# Fitting a nanobody to the loops of an outer membrane β-barrel

A surface made mostly of loops asks a binder to solve two chemical problems together. It must cover exposed aromatic and aliphatic groups, and it must supply partners for the charges, amides and backbone groups that lose water as a result. The site considered here, on an outer membrane β-barrel domain-containing protein from Sphingobacteriaceae, has this mixed character and is rich in acidic residues. The binder is a nanobody (VHH) of 115 residues.

Target sequence: MKKTIKLLTAASAIALLFSVTETKAQDSQAWRLGVGLNGGVGTKDPYGFVLGGDVKLQKDLAGPVSLTLASGFNHFFVKDEFKDTQNDLPYNVVPLKAGVKAFLSKNFYVSGELGAGFGTDDWSETSFVWSPSIGWAFTNGLDIGVKYEDYTKYDPTKQVALRIAYGFNLSK

Starting nanobody sequence: QVQLQESGGGLVQAGGSLRLSCAASGSISGVYITTWYRQAPGKQREWVATMFRKGNTLYASSVEGRFTLSRDNAKNTVYLQMNSLKPEDTAVYYCNLERDSTDYWGQGTQVTVSS

All structures and binding outcomes described here are computed, and none is measured. Numbering runs sequentially along each chain and follows no antibody convention.

In the starting model, CDR2 supplies much of the interface. Binder Phe52, Asn56 and Leu58 gather around target Leu89, binder Arg53 pairs with target Glu125, and binder Thr57 and Tyr59 hydrogen-bond to the target loop carrying Gln86 and Asn87. CDR1, CDR3 and the framework add further contacts. Each variant is made from, and compared with, the best design so far, called the parent sequence.

## 1. N56Q and E98V

The variant combining N56Q in CDR2 with E98V in CDR3 scores far below the parent sequence. In the parent, binder Asn56 lies against target Leu89 and Trp123, while binder Glu98 forms salt bridges with target Lys3 and Lys153. Glutamine extends the amide by a methylene, and valine cannot form an ion pair. Either could be costly, but the variant has no reliable modelled pose to inspect.

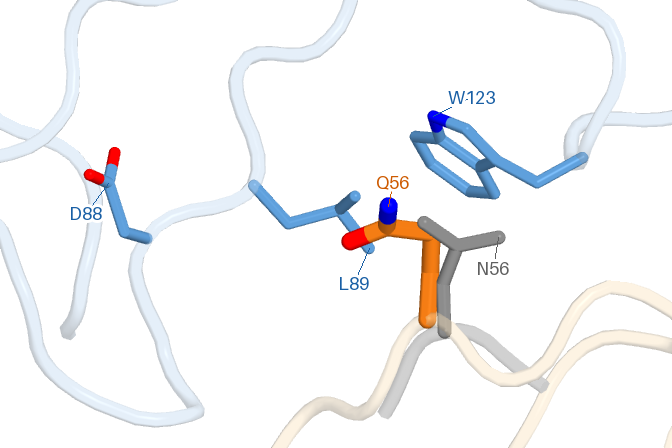
N56Q is laid onto the parent's pose, with the old side chain in gray, the new one in orange, and target Asp88, Leu89 and Trp123 in blue. The close-ups each come from a single predicted structure, whose polar contacts are dashed; the text goes by what most predictions agree on, which may be fewer bonds.

## 2. L58H and S101T

With L58H in CDR2 and S101T in CDR3, predicted binding is greatly reduced. Binder Leu58 originally rests among target Pro46, Asn87 and Leu89, and binder Ser101 shares a backbone hydrogen bond with target Met1. Threonine could in principle keep that bond, so the polar histidine is the likelier cause, although the replacements are not separated and the variant's placement is uncertain.

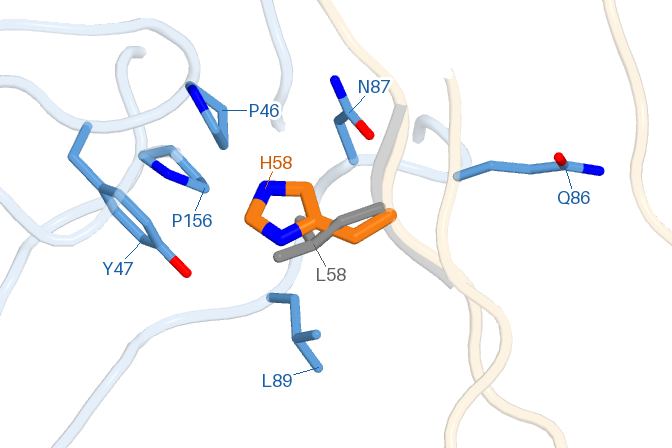
L58H is superimposed on the parent's pose near target Pro46, Asn87, Leu89 and Pro156.

## 3. F52L and T57L

The CDR2 replacements F52L and T57L produce a large predicted loss. In the parent sequence, binder Phe52 contacts target Leu89, Trp123 and Tyr154, and binder Thr57 hydrogen-bonds to the backbone of target Gln86. The leucines remove a flat ring and a hydroxyl, respectively. No dependable complex emerges to show which matters more.

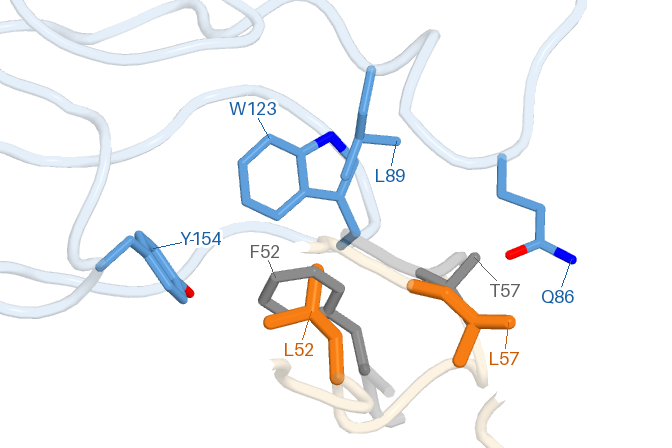
F52L and T57L are shown with target Gln86, Leu89, Trp123 and Tyr154.

## 4. R53T and E98N

A nanobody carrying R53T and E98N is expected to be a much weaker binder. Both replacements neutralize residues that form salt bridges, binder Arg53 with target Glu125 and binder Glu98 with target Lys3 and Lys153. Lost charge pairing is a plausible explanation, though the new contacts cannot be assigned.

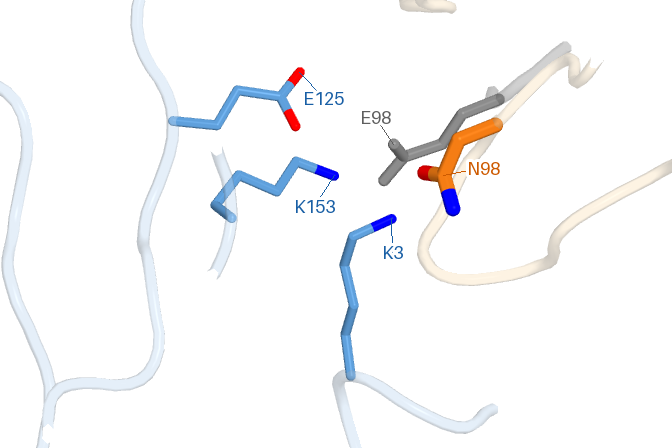
E98N is placed on the parent's pose beside target Lys3, Glu125 and Lys153.

## 5. L58D

L58D alone makes the modelled interaction far weaker. It puts a short, charged side chain where binder Leu58 covers target Pro46, Asn87 and Leu89, and the model no longer settles on a binding arrangement. A carboxylate would probably give up water here without finding a compensating charge, which suggests that the position needs a nonpolar group.

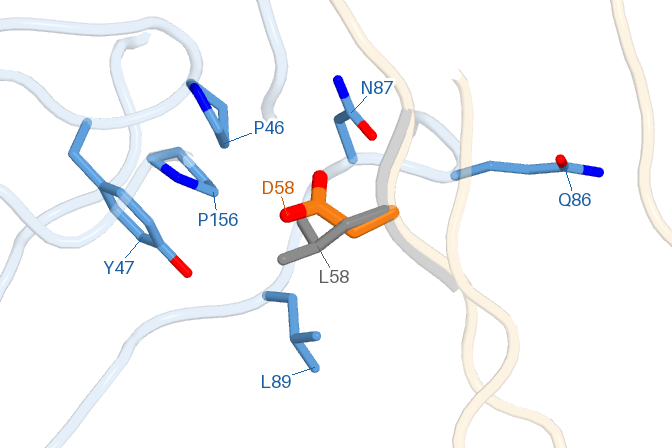
L58D is overlaid on the parent's pose among target Pro46, Tyr47, Asn87 and Leu89.

## 6. F52I and N56D

Together, F52I and N56D score far below the parent sequence, which is still the starting nanobody. Both original residues touch target Leu89 and Trp123. Isoleucine branches close to the backbone and may fit poorly in the space the ring occupies, while aspartate brings negative charge toward an already acidic loop. Without a trustworthy pose, both readings are tentative.

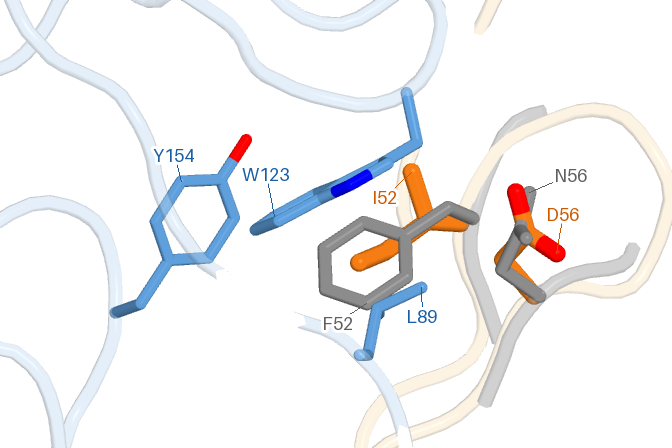
F52I and N56D appear alongside target Leu89, Trp123 and Tyr154.

## 7. Y59M and D103N

With Y59M in CDR2 and D103N in CDR3, predicted binding is improved, and both replacements are carried forward. Binder Met59 gives up the tyrosine's hydrogen bond to target Gln86 but keeps the packing against Gln86 and Asn87 and the backbone hydrogen bond to Asn87. Target Gln86 also gains packing from binder Thr57 and a hydrogen bond from the backbone of binder Leu69.

Binder residue 103 makes no persistent target contact in either form. The gain may reflect a better seating of target Gln86, less negative charge on a binder approaching an acidic site, or both.

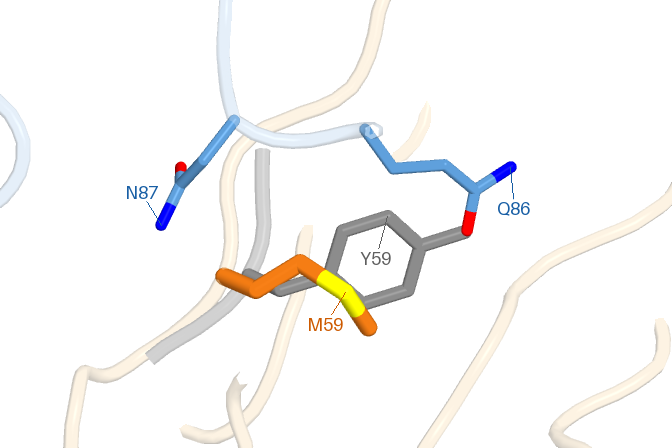
Y59M is shown next to target Gln86 and Asn87.

## 8. R53H

The single replacement R53H brings a large predicted loss against the new parent sequence. The salt bridge from binder Arg53 to target Glu125 disappears, and His53 finds no lasting contact. Histidine is shorter and mostly uncharged at neutral pH, so the result suggests that arginine's reach, charge or both are important.

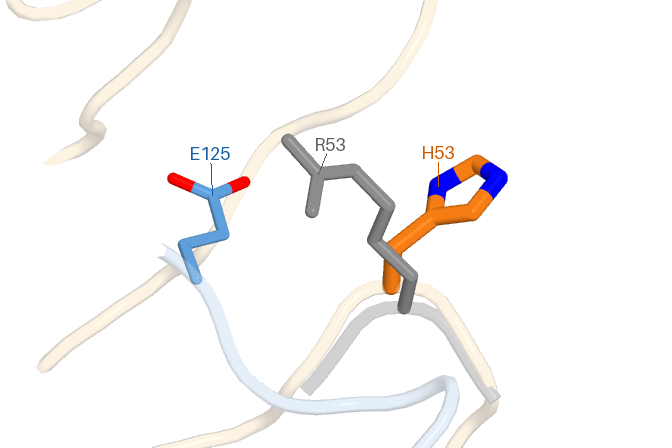
R53H is shown with target Glu125.

## 9. L58I and E98W

Combining L58I with E98W leaves the modelled interaction much weaker. In this parent, binder Leu58 contacts target Pro46, Leu89 and Pro156, while binder Glu98 pairs with target Lys153 but also lies near the like charge of target Glu125. Isoleucine alters the shape at the first position, and tryptophan trades charge for bulk at the second. The resulting pose is too uncertain to distinguish these effects.

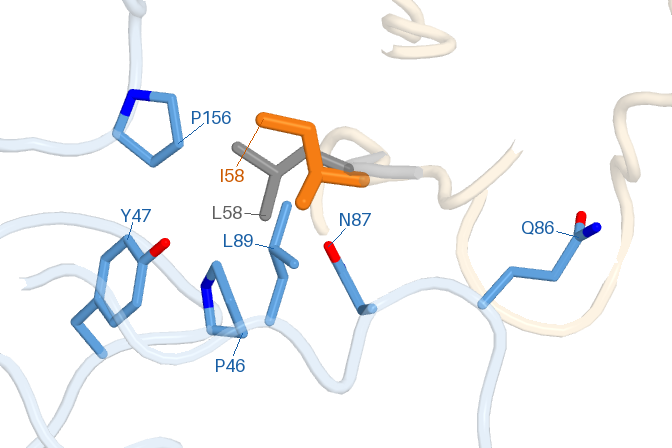
L58I is set on the parent's pose near target Pro46, Asn87, Leu89 and Pro156.

## 10. T57F

The T57F variant scores far below the parent sequence. Binder Phe57 still lies against target Gln86, but the threonine's hydrogen bond to that residue's backbone is gone, as is the bond from the backbone of binder Leu69 to Gln86. Added nonpolar surface apparently does not compensate for these polar links.

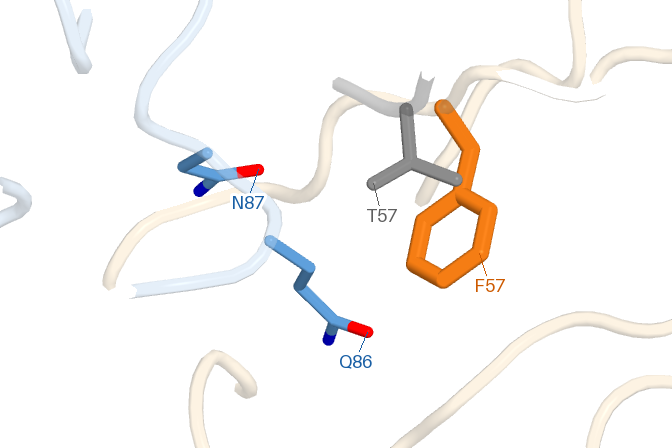
T57F is drawn beside target Gln86 and Asn87.

## 11. R53K and E98R

For R53K with E98R, predicted binding is sharply reduced. Lysine retains the charge with which binder Arg53 engages target Glu125, but has less reach. Arginine at binder position 98 could attract Glu125, yet would repel target Lys153, the former salt-bridge partner. No credible pose results, so whether lysine alone would be tolerated remains open.

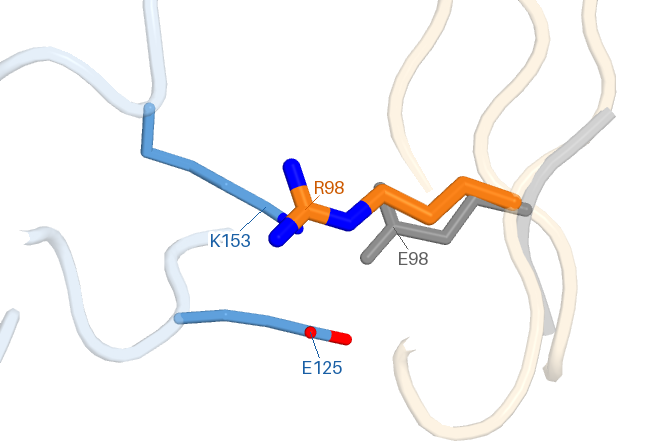
E98R is laid onto the parent's pose with target Glu125 and Lys153.

## 12. T57S

With T57S, the nanobody is expected to be a weaker binder. Although serine keeps a hydroxyl, binder Ser57 loses the hydrogen bond to the target Gln86 backbone and only grazes Gln86, Asn87 and Leu89. Binder Met59 also loses its packing against Gln86. Threonine's methyl group therefore seems to help position the hydroxyl as well as provide contact surface.

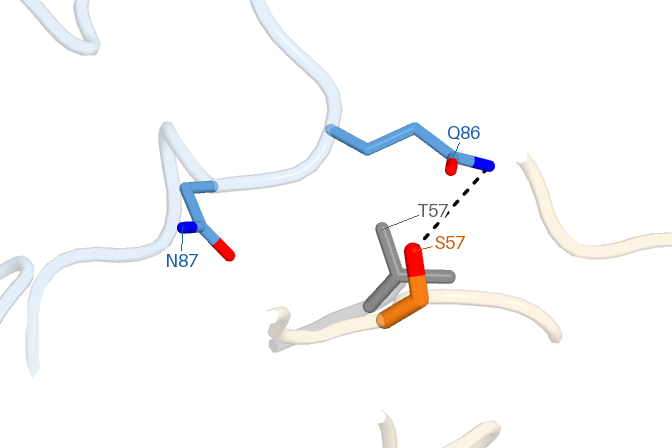
T57S appears with target Gln86 and Asn87.

## 13. N56F and T57P

The adjacent replacements N56F and T57P cause a large predicted loss. Phenylalanine adds bulk where binder Asn56 meets target Leu89 and Trp123. Proline removes the hydroxyl of binder Thr57, which is hydrogen-bonded to target Gln86, and constrains the backbone. Distortion of CDR2 is possible, but the variant cannot be placed well enough to confirm it.

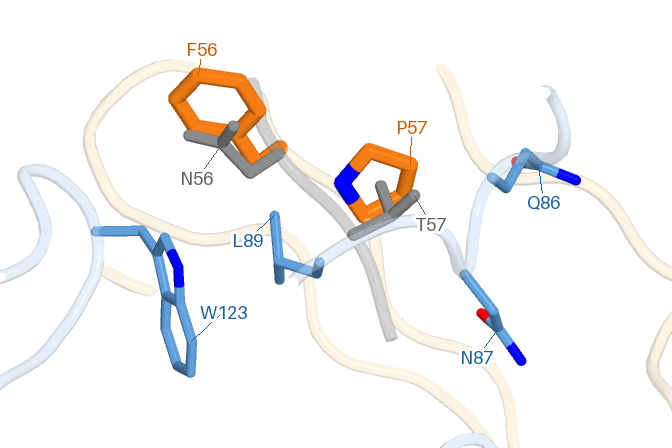
N56F and T57P are shown with target Gln86, Asn87, Leu89 and Trp123.

## 14. R53T and N56L

When R53T accompanies N56L, the modelled interaction gets far weaker. Leucine at binder position 56 seems chemically compatible with target Leu89 and Trp123, whereas threonine cannot replace the salt bridge from binder Arg53 to target Glu125. By analogy with R53H, losing arginine may be enough to explain the result, though the new geometry is unresolved.

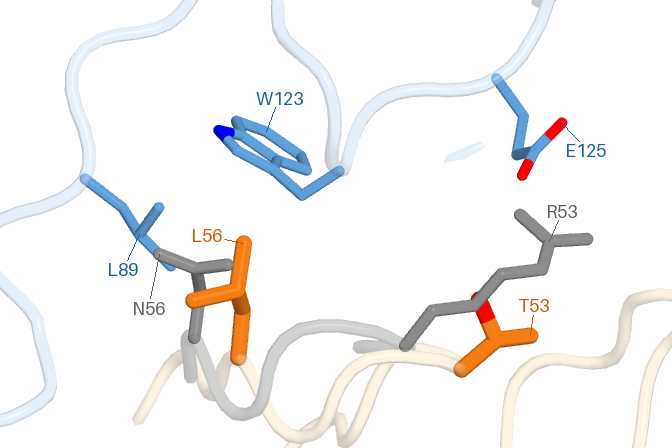
R53T and N56L are drawn with target Leu89, Trp123 and Glu125.

## 15. F52M and N56K

The variant with F52M and N56K scores above the parent sequence and takes its place. Binder Met52 preserves the contacts with target Leu89, Trp123 and Tyr154, and binder Lys56 those with Leu89 and Trp123. Nearby, binder Arg53 gains a hydrogen bond to the backbone of target Ser124.

Unbranched methionine may adapt to this patch more readily than leucine or isoleucine. Lysine can pack through its methylene groups while bringing positive charge toward an acidic loop. Neither replacement is tested alone, so the credit belongs to the pair.

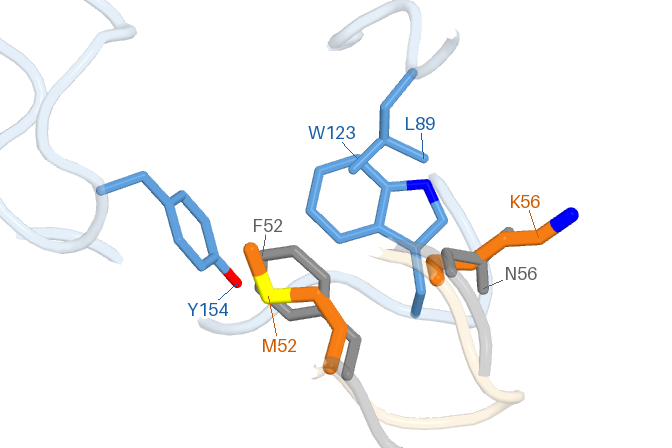
F52M and N56K are shown beside target Leu89, Trp123 and Tyr154.

## 16. S101W

S101W in CDR3 yields a predicted gain and joins the parent sequence. By this stage binder Ser101 has no stable target contact, whereas Trp101 reaches target Thr126, Ser127 and Lys153. Binder Ile33 also gains contact with Lys153. The broad indole ring probably covers enough new surface to outweigh the packing lost between binder Thr57 and target Gln86, and between binder Met59 and target Asn87.

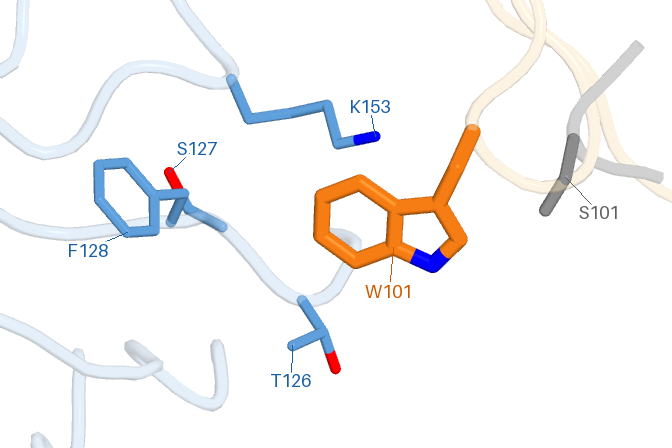
S101W is shown with target Thr126, Ser127, Phe128 and Lys153.

## 17. R53G and T57F

With R53G and T57F, predicted binding is reduced, and neither is kept. In the parent sequence, binder Arg53 pairs with target Glu125, rests against Trp123 and hydrogen-bonds to the backbones of Asp122 and Ser124. Glycine only brushes Trp123. Binder Phe57 touches target Gln86 but lacks the threonine's hydrogen bond.

Contacts shift elsewhere too: for example, binder Lys54 gains target Trp123, while binder Trp101 loses target Lys153. These shifts do not clearly explain why the loss is milder than that of T57F alone in an earlier parent.

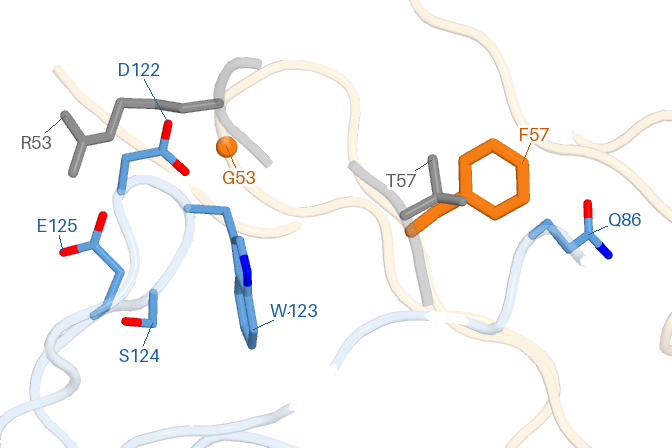
R53G and T57F appear with target Gln86, Asp122, Trp123, Ser124 and Glu125.

## What the predictions favor at this site

The best design carries F52M, N56K, Y59M, S101W and D103N. It scores far above the starting nanobody, and its interface is modelled with confidence.

Final nanobody sequence: QVQLQESGGGLVQAGGSLRLSCAASGSISGVYITTWYRQAPGKQREWVATMMRKGKTLMASSVEGRFTLSRDNAKNTVYLQMNSLKPEDTAVYYCNLERDWTNYWGQGTQVTVSS

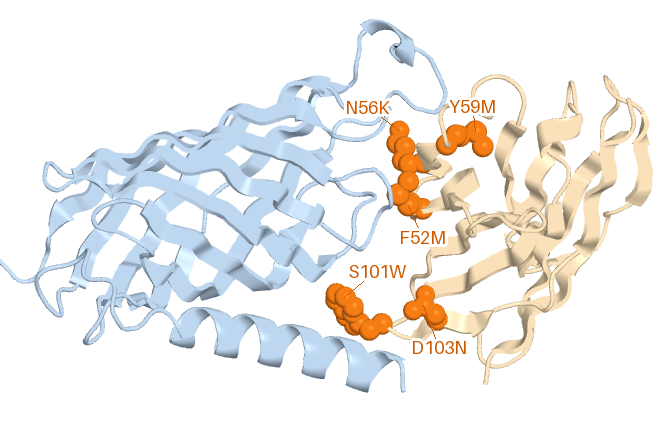
The whole final complex is shown with the target in pale blue, the binder in pale orange, and side chains that differ from the start as orange spheres.

The predictions favor an interface built around CDR2, with the clearest evidence at three binder positions. Arginine at 53 offers a long, positively charged side chain to target Glu125 and the neighboring backbone. Threonine at 57 supplies a hydrogen bond to the target Gln86 backbone that even serine does not maintain. Leucine at 58 provides nonpolar cover for target Pro46, Leu89 and Pro156.

Around this core, the models favor a large aromatic residue at binder position 101, reaching target Thr126, Ser127 and Lys153. They also favor flexible methionine and lysine at binder positions 52 and 56 beside target Trp123, and methionine at binder position 59 with asparagine at 103, although each pair is supported only as a unit. Binder Glu98 keeps a salt bridge with target Lys153 and seems worth retaining, but it is never replaced on its own. Framework residues Trp47, Ser61 and Glu64 of the binder also make contacts, whose importance is untested.

The changes to avoid, according to the predictions, are shortening or neutralizing binder Arg53, exchanging Thr57 for a bulky nonpolar or smaller residue, and placing an acidic group at position 58. Greater size or hydrophobicity is no general remedy: it is expected to help where it reaches unused target surface while leaving the core polar contacts intact.